Designing an antibody against KhpA

The target is KhpA, an RNA-binding protein from Actinomycetota. The site is an acidic β-strand, together with the neighbouring strands, loops and helix.

Target sequence: MSEDENISHAEELLVYLITQIVDDKDSVEIEIEESDTKLSMVARVANDDMGRVIGKRGRVANSIRDLVRAAAHKDGIEVEVDFDG

Starting antibody variable domains: VH: QVQLVESGGGVVRPGRSLRLSCAASGFTFSRYSMNWVRQAPGKGLEWVAYIKRDGSDKYYRDSVKGRFTISRDDSKNTLYLQMNSLRTEDTAVYYCARIGKFKDPGIIRVNGLDVWGLGTTVTVSS VL: DIVMTQSPLSLSVTPGEPASISCRSSQSLVSRRGNNKLDWYLQKPGHSPQLLIYLASNRASGVPDRFSGSGSGTEYTLKISRVEAEDVGVYYCMQSLRDTPTFGQGTKLEIK

The two are predicted to dock like this:
């Protein structure tokens, strides 16, 4: 687990959640903008997968954000998660 | 094709204001974080300000905090720098610059000032 | 602020010969994700700066392979394996680890 310290818990969790939800895993790309205080991530998915990732009234996307933020809390870093569609 | 063009520079006295504009074309402006960088005559590059792609974060060099405001209007594909209470040490060519996106397998690295404008000259003198 | 110190400040090179420029930071530039947050730029005479290297060692699009970047932590190097006339200009390193980036003072490269 810890030998891959280059990937934050928050990033690892985001990738895991997205790849479990989408049909087209190969189209998943994560945009990473980082500084020493903040990690900004944008999940890019295939158009046909966007509905599953967002969910009704945004429920799935918001749950992903909440879980990823909780994971980031242990790392002491501010995390933002957006979805590109 | 991808292009940034600054405007709004000029000659002003200390204490006055100027507003710089940076017109973007050839890319989806709303998806990119932007910066202002300046260069005093005969001197090196100096970062001035940053604005995140969605406008939620702004950062400034200490010497301009409280005097300069960075903003963006995505409907006009334009970046702005409002410069108030100008000082002689603000004399410089001002560049807008885009933070690039570089694709690797599974990840897009958002880093580096990959596109720069031509610059607009601001001269603050009495 | 993180202070970036370049050396040498001026370099005169015979065409076809190698060149090396160093950049030292006052603090480590390694991010939480393990990236070296150091970029290199070239400003040719009369032009806007252009990105050469991002994240210490990655060439930007269209940059010739005679340019290479290396280093980690607090020490970084830009190398040009065979200097050409078009390489004349001022080279800058910049840290992007902090929310407030800072540039080195520049290294002027000339042909002798």
């Amino acid at each position: 687990m810890s030998e891959d310290e280059n990937i934050s818990h928050a990033e690892e969790l985001l990738v895991y959640l997205i790849t479990q939800i989408v049909d087209d895993k190969d189209s998943v790309e994560i945009e990473i903008e980082e500084s020493d205080t903040k990690l900004s991530m944008v999940a890019r998915v295939a158009n046909d997968d966007m509905g599953r990732v967002i969910g009704k009234r945004g429920r799935v996307a918001n749950s992903i954000r909440d879980l990823v933020r909780a994971a980031a809390h242990k790392d002491g870093i501010e995390v933002e998660v957006d979805f590109d569609g | 094709q991808v292009q940034l063009v600054e405007s709004g520079g000029g000659v002003v006295r200390p204490g006055r204001s100027l507003r710089l504009s940076c017109a973007a074309s050839g890319f989806t402006f709303s998806r990119y974080s932007m910066n202002w960088v300046r260069q005093a005559p005969g001197k090196g590059l100096e970062w001035v300000a940053y604005i995140k792609r969605d406008g939620s974060d702004k950062y400034y060099r200490d010497s301009v905090k409280g005097r300069f405001t960075i903003s963006r209007d995505d409907s006009k594909n334009t970046l702005y720098l409002q410069m108030n209470s100008l000082r002689t040490e603000d004399t410089a060519v001002y560049y807008c610059a885009r933070i690039g996106k570089f694709k690797d397998p599974g990840i897009i690295r958002v880093n580096g000032l990959d596109v720069w404008g031509l610059g607009t000259t601001v001269t603050v003198s009495s | 602020d993180i202070v970036m110190t370049q050396s040498p400040l001026s370099l005169s090179v015979t065409p076809g010969e190698p060149a090396s420029i160093s950049c030292r930071s006052s603090q480590s530039l390694v991010s939480r994700r393990g990236n070296n947050k150091l970029d290199w730029y070239l400003q040719k005479p009369g032009h806007s700066p252009q990105l050469l290297i991002y994240l210490a060692s990655n060439r930007a699009s269209g940059v010739p392979d005679r340019f290479s970047g290396s280093g980690s932590g607090t020490e970084y190097t830009l190398k040009i394996s065979r200097v050409e006339a078009e390489d004349v200009g001022v080279y800058y390193c910049m840290q992007s680890l902090r929310d407030t980036p800072t540039f080195g003072q520049g290294t002027k490269l000339e042909i002798k």

All structures and outcomes here are computed, with nothing measured in a laboratory. Residues are numbered sequentially along each chain. Each variant is built on and compared with the reference, the best design so far.

1. What follows from heavy-chain Lys103→Asn and light-chain Arg32→Thr? The lysine forms a salt bridge with target Glu29, and the arginine contacts target Ile77 and the Asp75 backbone. The modelled interface deteriorates. The asparagine finds no lasting partner and the threonine keeps only Ile77, so removing positive charge beside an acidic surface may be the cost.

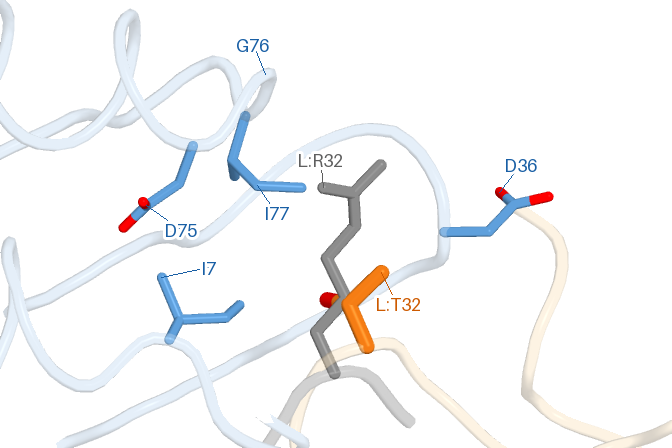
Light-chain Arg32→Thr near target Asp75 and Ile77, with the old side chain gray, the new one orange and target residues blue. Throughout, dashed lines are the polar contacts of just the one model drawn; the discussion ignores those that don't recur across predictions.

2. How do heavy-chain Val110→His and light-chain Arg98→Lys fare? The valine lies along target Glu31, Ile32 and Glu33, while the arginine pairs with target Asp36. This variant is predicted to bind far worse. The lysine preserves the pairing and the histidine hydrogen-bonds to Glu31, but heavy-chain Lys101 and Lys103 lose their packing on the strand. The imidazole ring may unsettle the loop, though its effect is not isolated.

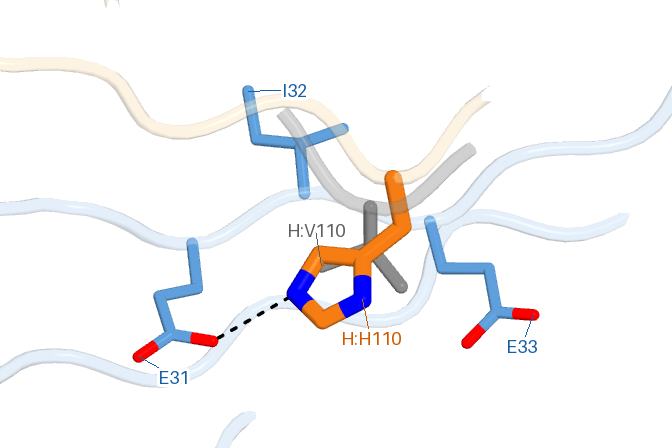
Heavy-chain Val110→His beside target Glu31, Ile32 and Glu33.

3. What happens with light-chain Arg32→Asn, Arg33→Lys and Asp99→Arg? On the target, the first arginine touches Asp75 and Ile77, the second pairs with Glu11 and Glu34, and the aspartate hydrogen-bonds to Ser35 and Thr37. The modelled interface deteriorates sharply. The asparagine bonds to the target's Gly76 backbone, the lysine keeps only the Glu11 salt bridge, and the new arginine has no stable contact. Heavy-chain bonds disappear too, suggesting that the whole antibody shifts.

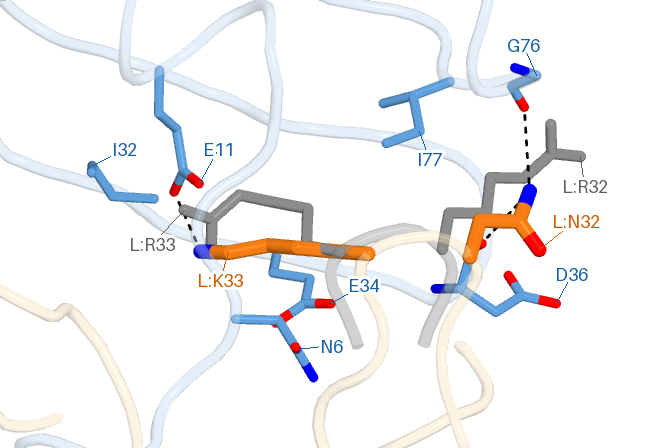
Light-chain Arg33→Lys and Arg32→Asn near target Glu11, Glu34 and Ile77, with the old binder laid onto the new pose.

4. What is the effect of heavy-chain Arg53→Trp and Ile99→Leu? The arginine forms a salt bridge with target Asp82, and the isoleucine grazes target Glu33. The variant is a better predicted binder and becomes the reference. The tryptophan rests on target Val42 and the leucine sits against Glu33. Added packing plausibly outweighs the lost salt bridge, although either substitution could be responsible.

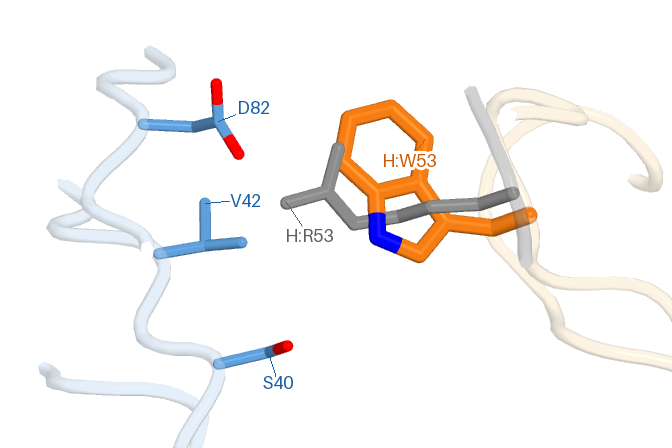
Heavy-chain Arg53→Trp with target Ser40, Val42 and Asp82.

5. Where do heavy-chain Val110→Pro and light-chain Arg33→Gln lead? The valine shares a backbone hydrogen bond with target Ile32, and the arginine pairs with target Glu11 and Glu34. Together they are predicted to be harmful. Proline, which lacks an amide hydrogen, loses the backbone bond, and the glutamine only brushes the target. Either loss could contribute.

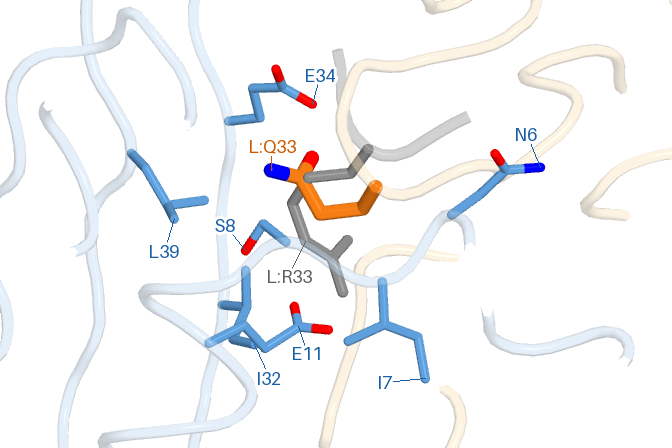
Light-chain Arg33→Gln near target Glu11, Glu34 and Leu39.

6. What comes of heavy-chain Lys101→Arg and light-chain Gly34→Ala? The lysine lies against target Glu31 in a salt bridge, while the glycine has no regular partner. Predicted binding is about the same, so the reference stays. The arginine reproduces the lysine's contacts and the alanine adds none, suggesting that either basic side chain suits Glu31.

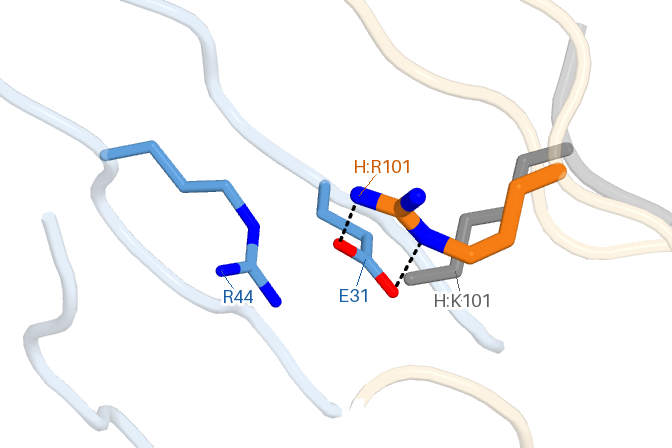
Heavy-chain Lys101→Arg beside target Glu31 and Arg44.

7. How does the design respond to heavy-chain Asp104→Thr and Val110→Pro with light-chain Asn35→Phe? The aspartate makes no lasting contact, the valine bonds to the target's Ile32 backbone, and the asparagine bonds to target Glu34. The set is predicted to be harmless, but is not kept. Both bonds go, perhaps offset as heavy-chain Ile107 reaches target Ile30 and heavy-chain Arg109 pairs with target Glu11.

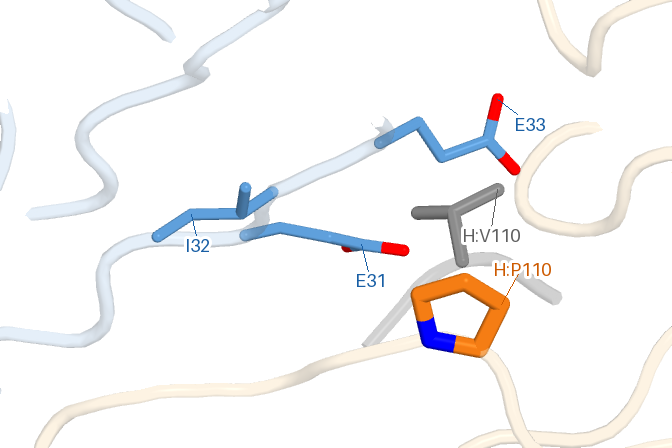
Heavy-chain Val110→Pro along target Glu31, Ile32 and Glu33.

8. What do heavy-chain Lys101→Pro and light-chain Arg33→Tyr do? The lysine pairs with target Glu31, and the arginine with target Glu11 and Glu34. The result is a much poorer predicted binder. The tyrosine settles against target Glu34, Leu39 and Ile77, but the proline is disengaged and heavy-chain Lys103 loses its salt bridge to target Glu29. Lost charge pairing and a constrained loop are plausible causes.

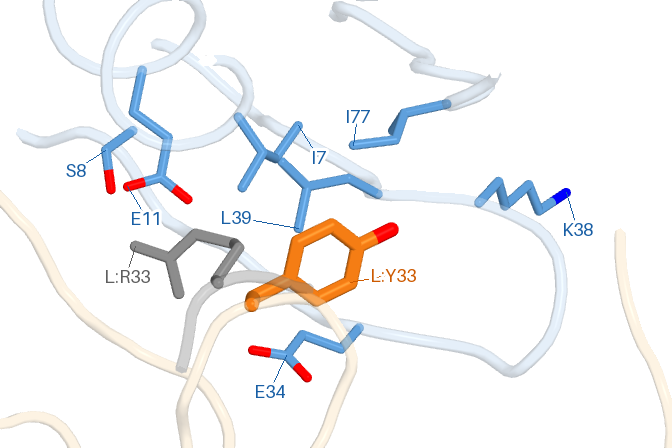
Light-chain Arg33→Tyr among target Glu11, Glu34, Leu39 and Ile77.

9. What about heavy-chain Pro105→Gly and Gly106→Asn with light-chain Asn35→Phe? The proline has no stable contact, the original glycine bonds to the target's Ile30 backbone, and the light-chain asparagine bonds to target Glu34. The modelled interface improves, making this the reference. Heavy-chain Asn106 keeps the Ile30 bond, touches target Val15 and hydrogen-bonds to the target's Val28 backbone, while the other new residues stay unengaged. Those added contacts may explain the gain, possibly helped by a more flexible loop.

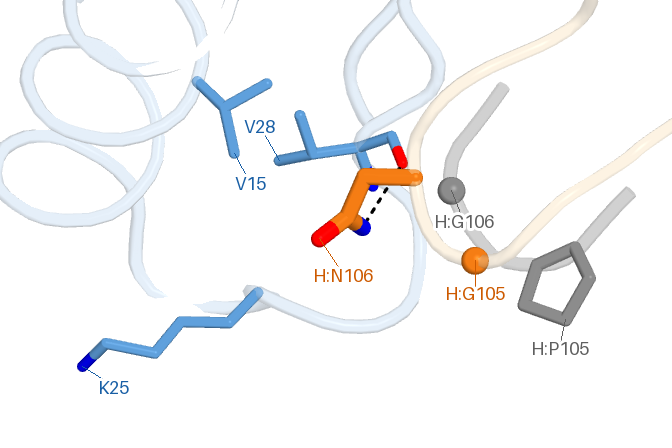
Heavy-chain Gly106→Asn and Pro105→Gly near target Val15, Lys25 and Val28.

10. What results from heavy-chain Leu99→Tyr and Arg109→Gln with light-chain Ser31→Ala? On the target, the leucine now skims Glu33, the arginine pairs with Glu11, and the serine bonds to Glu34. The prediction hardly moves, and the reference stands. All the replacements touch the target only faintly, so that salt bridge and hydrogen bond appear dispensable.

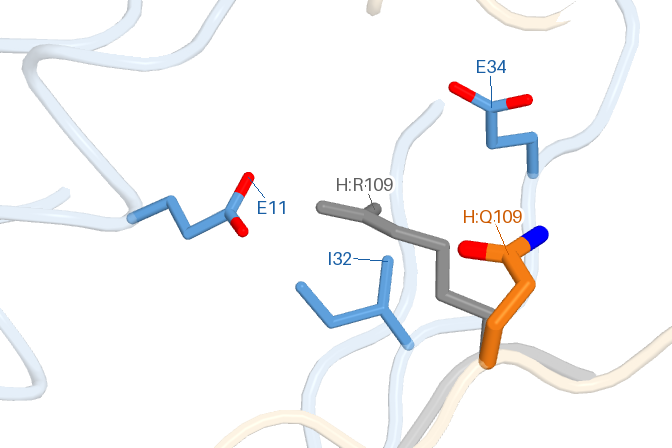
Heavy-chain Arg109→Gln with target Glu11, Ile32 and Glu34.

11. How do heavy-chain Arg31→Asn and Tyr50→Trp turn out? The arginine lies against target Arg44 and pairs with target Asp84, and the tyrosine hydrogen-bonds to target Glu33. The variant is predicted to bind worse. The tryptophan keeps the hydrogen bond, while the asparagine loses Asp84 and scarcely reaches Arg44. The cause could be the missing charge or the larger ring.

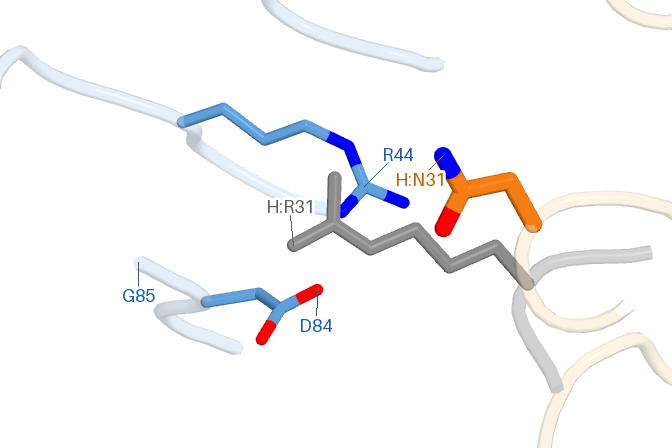
Heavy-chain Arg31→Asn near target Arg44, Asp84 and Gly85.

12. What happens with heavy-chain Ile108→Thr and Val110→Pro plus light-chain Arg33→Tyr? The isoleucine and valine bond to the target strand's backbone, and the arginine pairs with target Glu11. The modelled interface holds roughly level, leaving the reference in place. The threonine keeps its backbone bonds and adds a hydrogen bond to target Glu29, the proline loses its bond, and the tyrosine contacts target Ile7, Glu34, Leu39 and Ile77. This tolerance points to heavy-chain Pro101 as the likelier problem in variant 8.

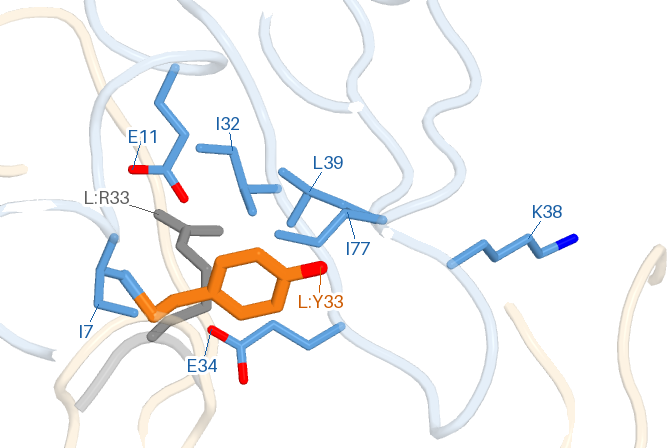
Light-chain Arg33→Tyr with target Ile7, Glu34, Leu39 and Ile77.

13. What follows from heavy-chain Lys103→Arg and Ile107→Phe? The lysine pairs with target Glu29, and the isoleucine rests on target Ile30 and Ile32. The pair is predicted to be neutral and is not carried forward. The arginine retains the salt bridge, and the phenylalanine extends to target Glu11 and Val15. Covering more of this patch apparently adds little.

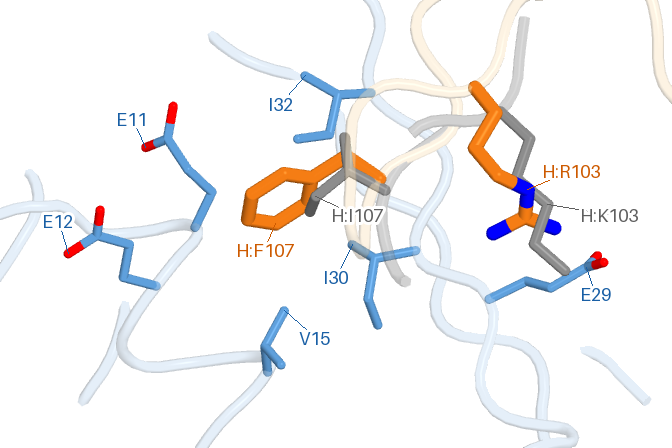
Heavy-chain Ile107→Phe and Lys103→Arg near target Val15, Glu29, Ile30 and Ile32.

14. How do heavy-chain Arg31→Lys and Leu99→Phe fare with light-chain Arg33→Lys? The heavy-chain arginine contacts target Arg44 and Asp84, the leucine grazes target Glu33, and the light-chain arginine pairs with target Glu11. Predicted binding is little changed, and the reference remains. Those contacts fade, while the light-chain lysine pairs with target Glu12. Keeping the charges may matter more than keeping their exact partners.

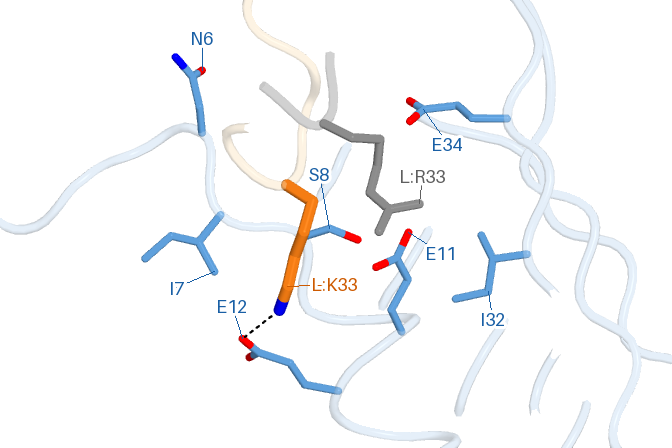
Light-chain Arg33→Lys beside target Glu11, Glu12 and Glu34.

15. What is the effect of heavy-chain Ser33→Gly and Ile107→Leu? The serine hydrogen-bonds to target Glu33, and the isoleucine covers target Ile30 and Ile32. The substitutions are predicted to be harmless, though not adopted. The leucine covers the same residues and the glycine gives up the hydrogen bond, which seems to contribute little.

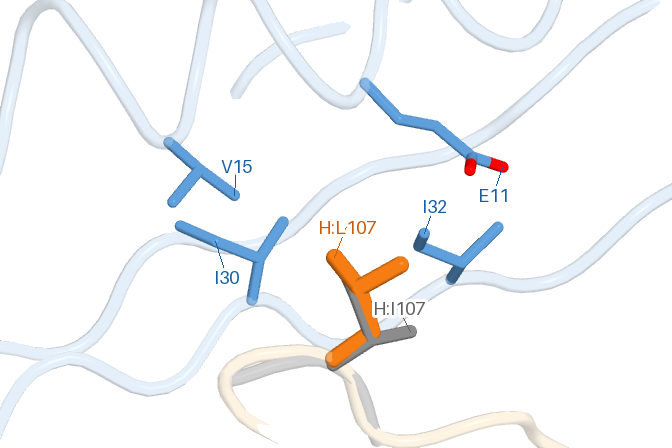
Heavy-chain Ile107→Leu near target Val15, Ile30 and Ile32.

16. Where do heavy-chain Arg31→Lys and Arg109→Ile lead? These arginines form salt bridges with target Asp84 and Glu11, respectively. The variant is a comparable predicted binder, so the reference stays. The lysine still lies against target Arg44, and the isoleucine just reaches target Ile32. Both salt bridges vanish, again suggesting that neither is essential.

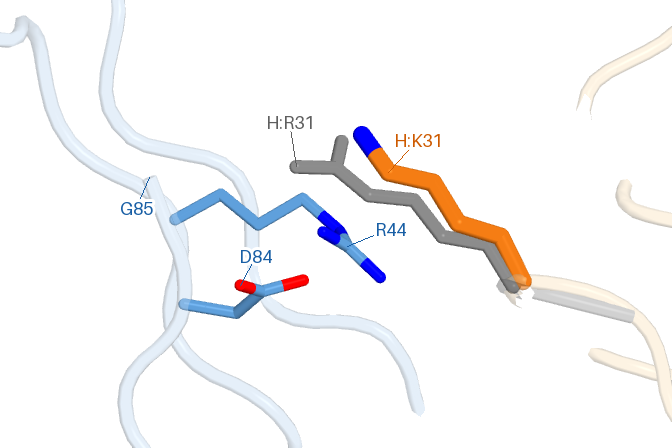
Heavy-chain Arg31→Lys with target Arg44, Asp84 and Gly85.

17. What comes of heavy-chain Ile108→Asn and Val110→Met? The isoleucine shares backbone bonds with target Ile30 and Ile32, and the valine with Ile32. The modelled interface is about as good as before, and the reference is unchanged. The backbone bonds survive, the asparagine bonds to target Glu29, and the methionine rests on target Glu33. Pairing through the backbone probably leaves room for varied side chains.

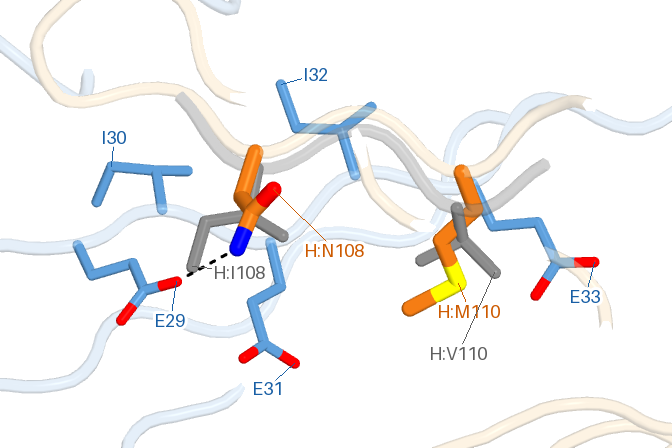
Heavy-chain Ile108→Asn and Val110→Met along target Glu29 to Glu33.

18. What do heavy-chain Val110→Pro and light-chain Leu97→Val do? The valine being replaced bonds to target Ile32 and touches target Glu33, while the leucine skims target Asp36. This variant is predicted to bind better and becomes the reference. The proline keeps only Glu33, and the new valine still just skims Asp36, so the contacts do not explain the gain. Proline might stiffen the loop usefully, but variants 5, 7 and 12 carry it without improving.

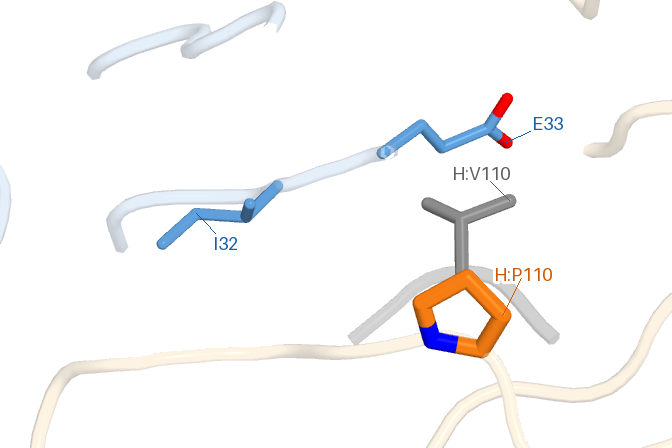
Heavy-chain Val110→Pro beside target Ile32 and Glu33.

Variant 18 is the best design overall and is predicted to bind far better than the start. It carries heavy-chain Arg53→Trp, Ile99→Leu, Pro105→Gly, Gly106→Asn and Val110→Pro, with light-chain Asn35→Phe and Leu97→Val.

Final sequence: VH: QVQLVESGGGVVRPGRSLRLSCAASGFTFSRYSMNWVRQAPGKGLEWVAYIKWDGSDKYYRDSVKGRFTISRDDSKNTLYLQMNSLRTEDTAVYYCARLGKFKDGNIIRPNGLDVWGLGTTVTVSS VL: DIVMTQSPLSLSVTPGEPASISCRSSQSLVSRRGFNKLDWYLQKPGHSPQLLIYLASNRASGVPDRFSGSGSGTEYTLKISRVEAEDVGVYYCMQSVRDTPTFGQGTKLEIK

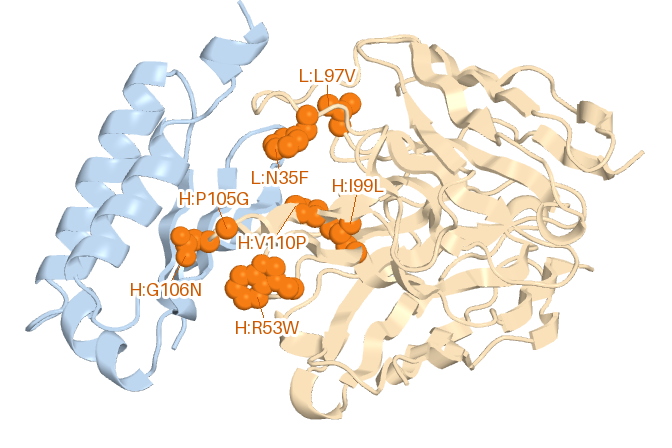
The final complex, with the target pale blue, the antibody pale orange and side chains that differ from the start as orange spheres.

The predictions favor a third heavy-chain binding loop whose positions 106 and 108 pair with the backbone of target Ile30 and Ile32, flanked by lysine or arginine at heavy-chain 101 and 103 facing target Glu31 and Glu29. Heavy-chain 107 accepts several hydrophobic side chains, and 108 also takes small polar ones. Gains come with heavy-chain Trp53 over target Val42, heavy-chain Asn106 beside target Val15 and Val28, and heavy-chain Pro110, each introduced alongside other substitutions. Light-chain 33 faces target Glu11 and Glu34, where arginine serves and lysine or tyrosine can be tolerated.

The predictions disfavor combinations that remove the positive charge at heavy-chain 31, 101 or 103, or that place histidine at heavy-chain 110, glutamine at light-chain 33 or arginine at light-chain 99, although none of these is tested alone. Even on this acidic site, positive charge appears to help only where it is well placed.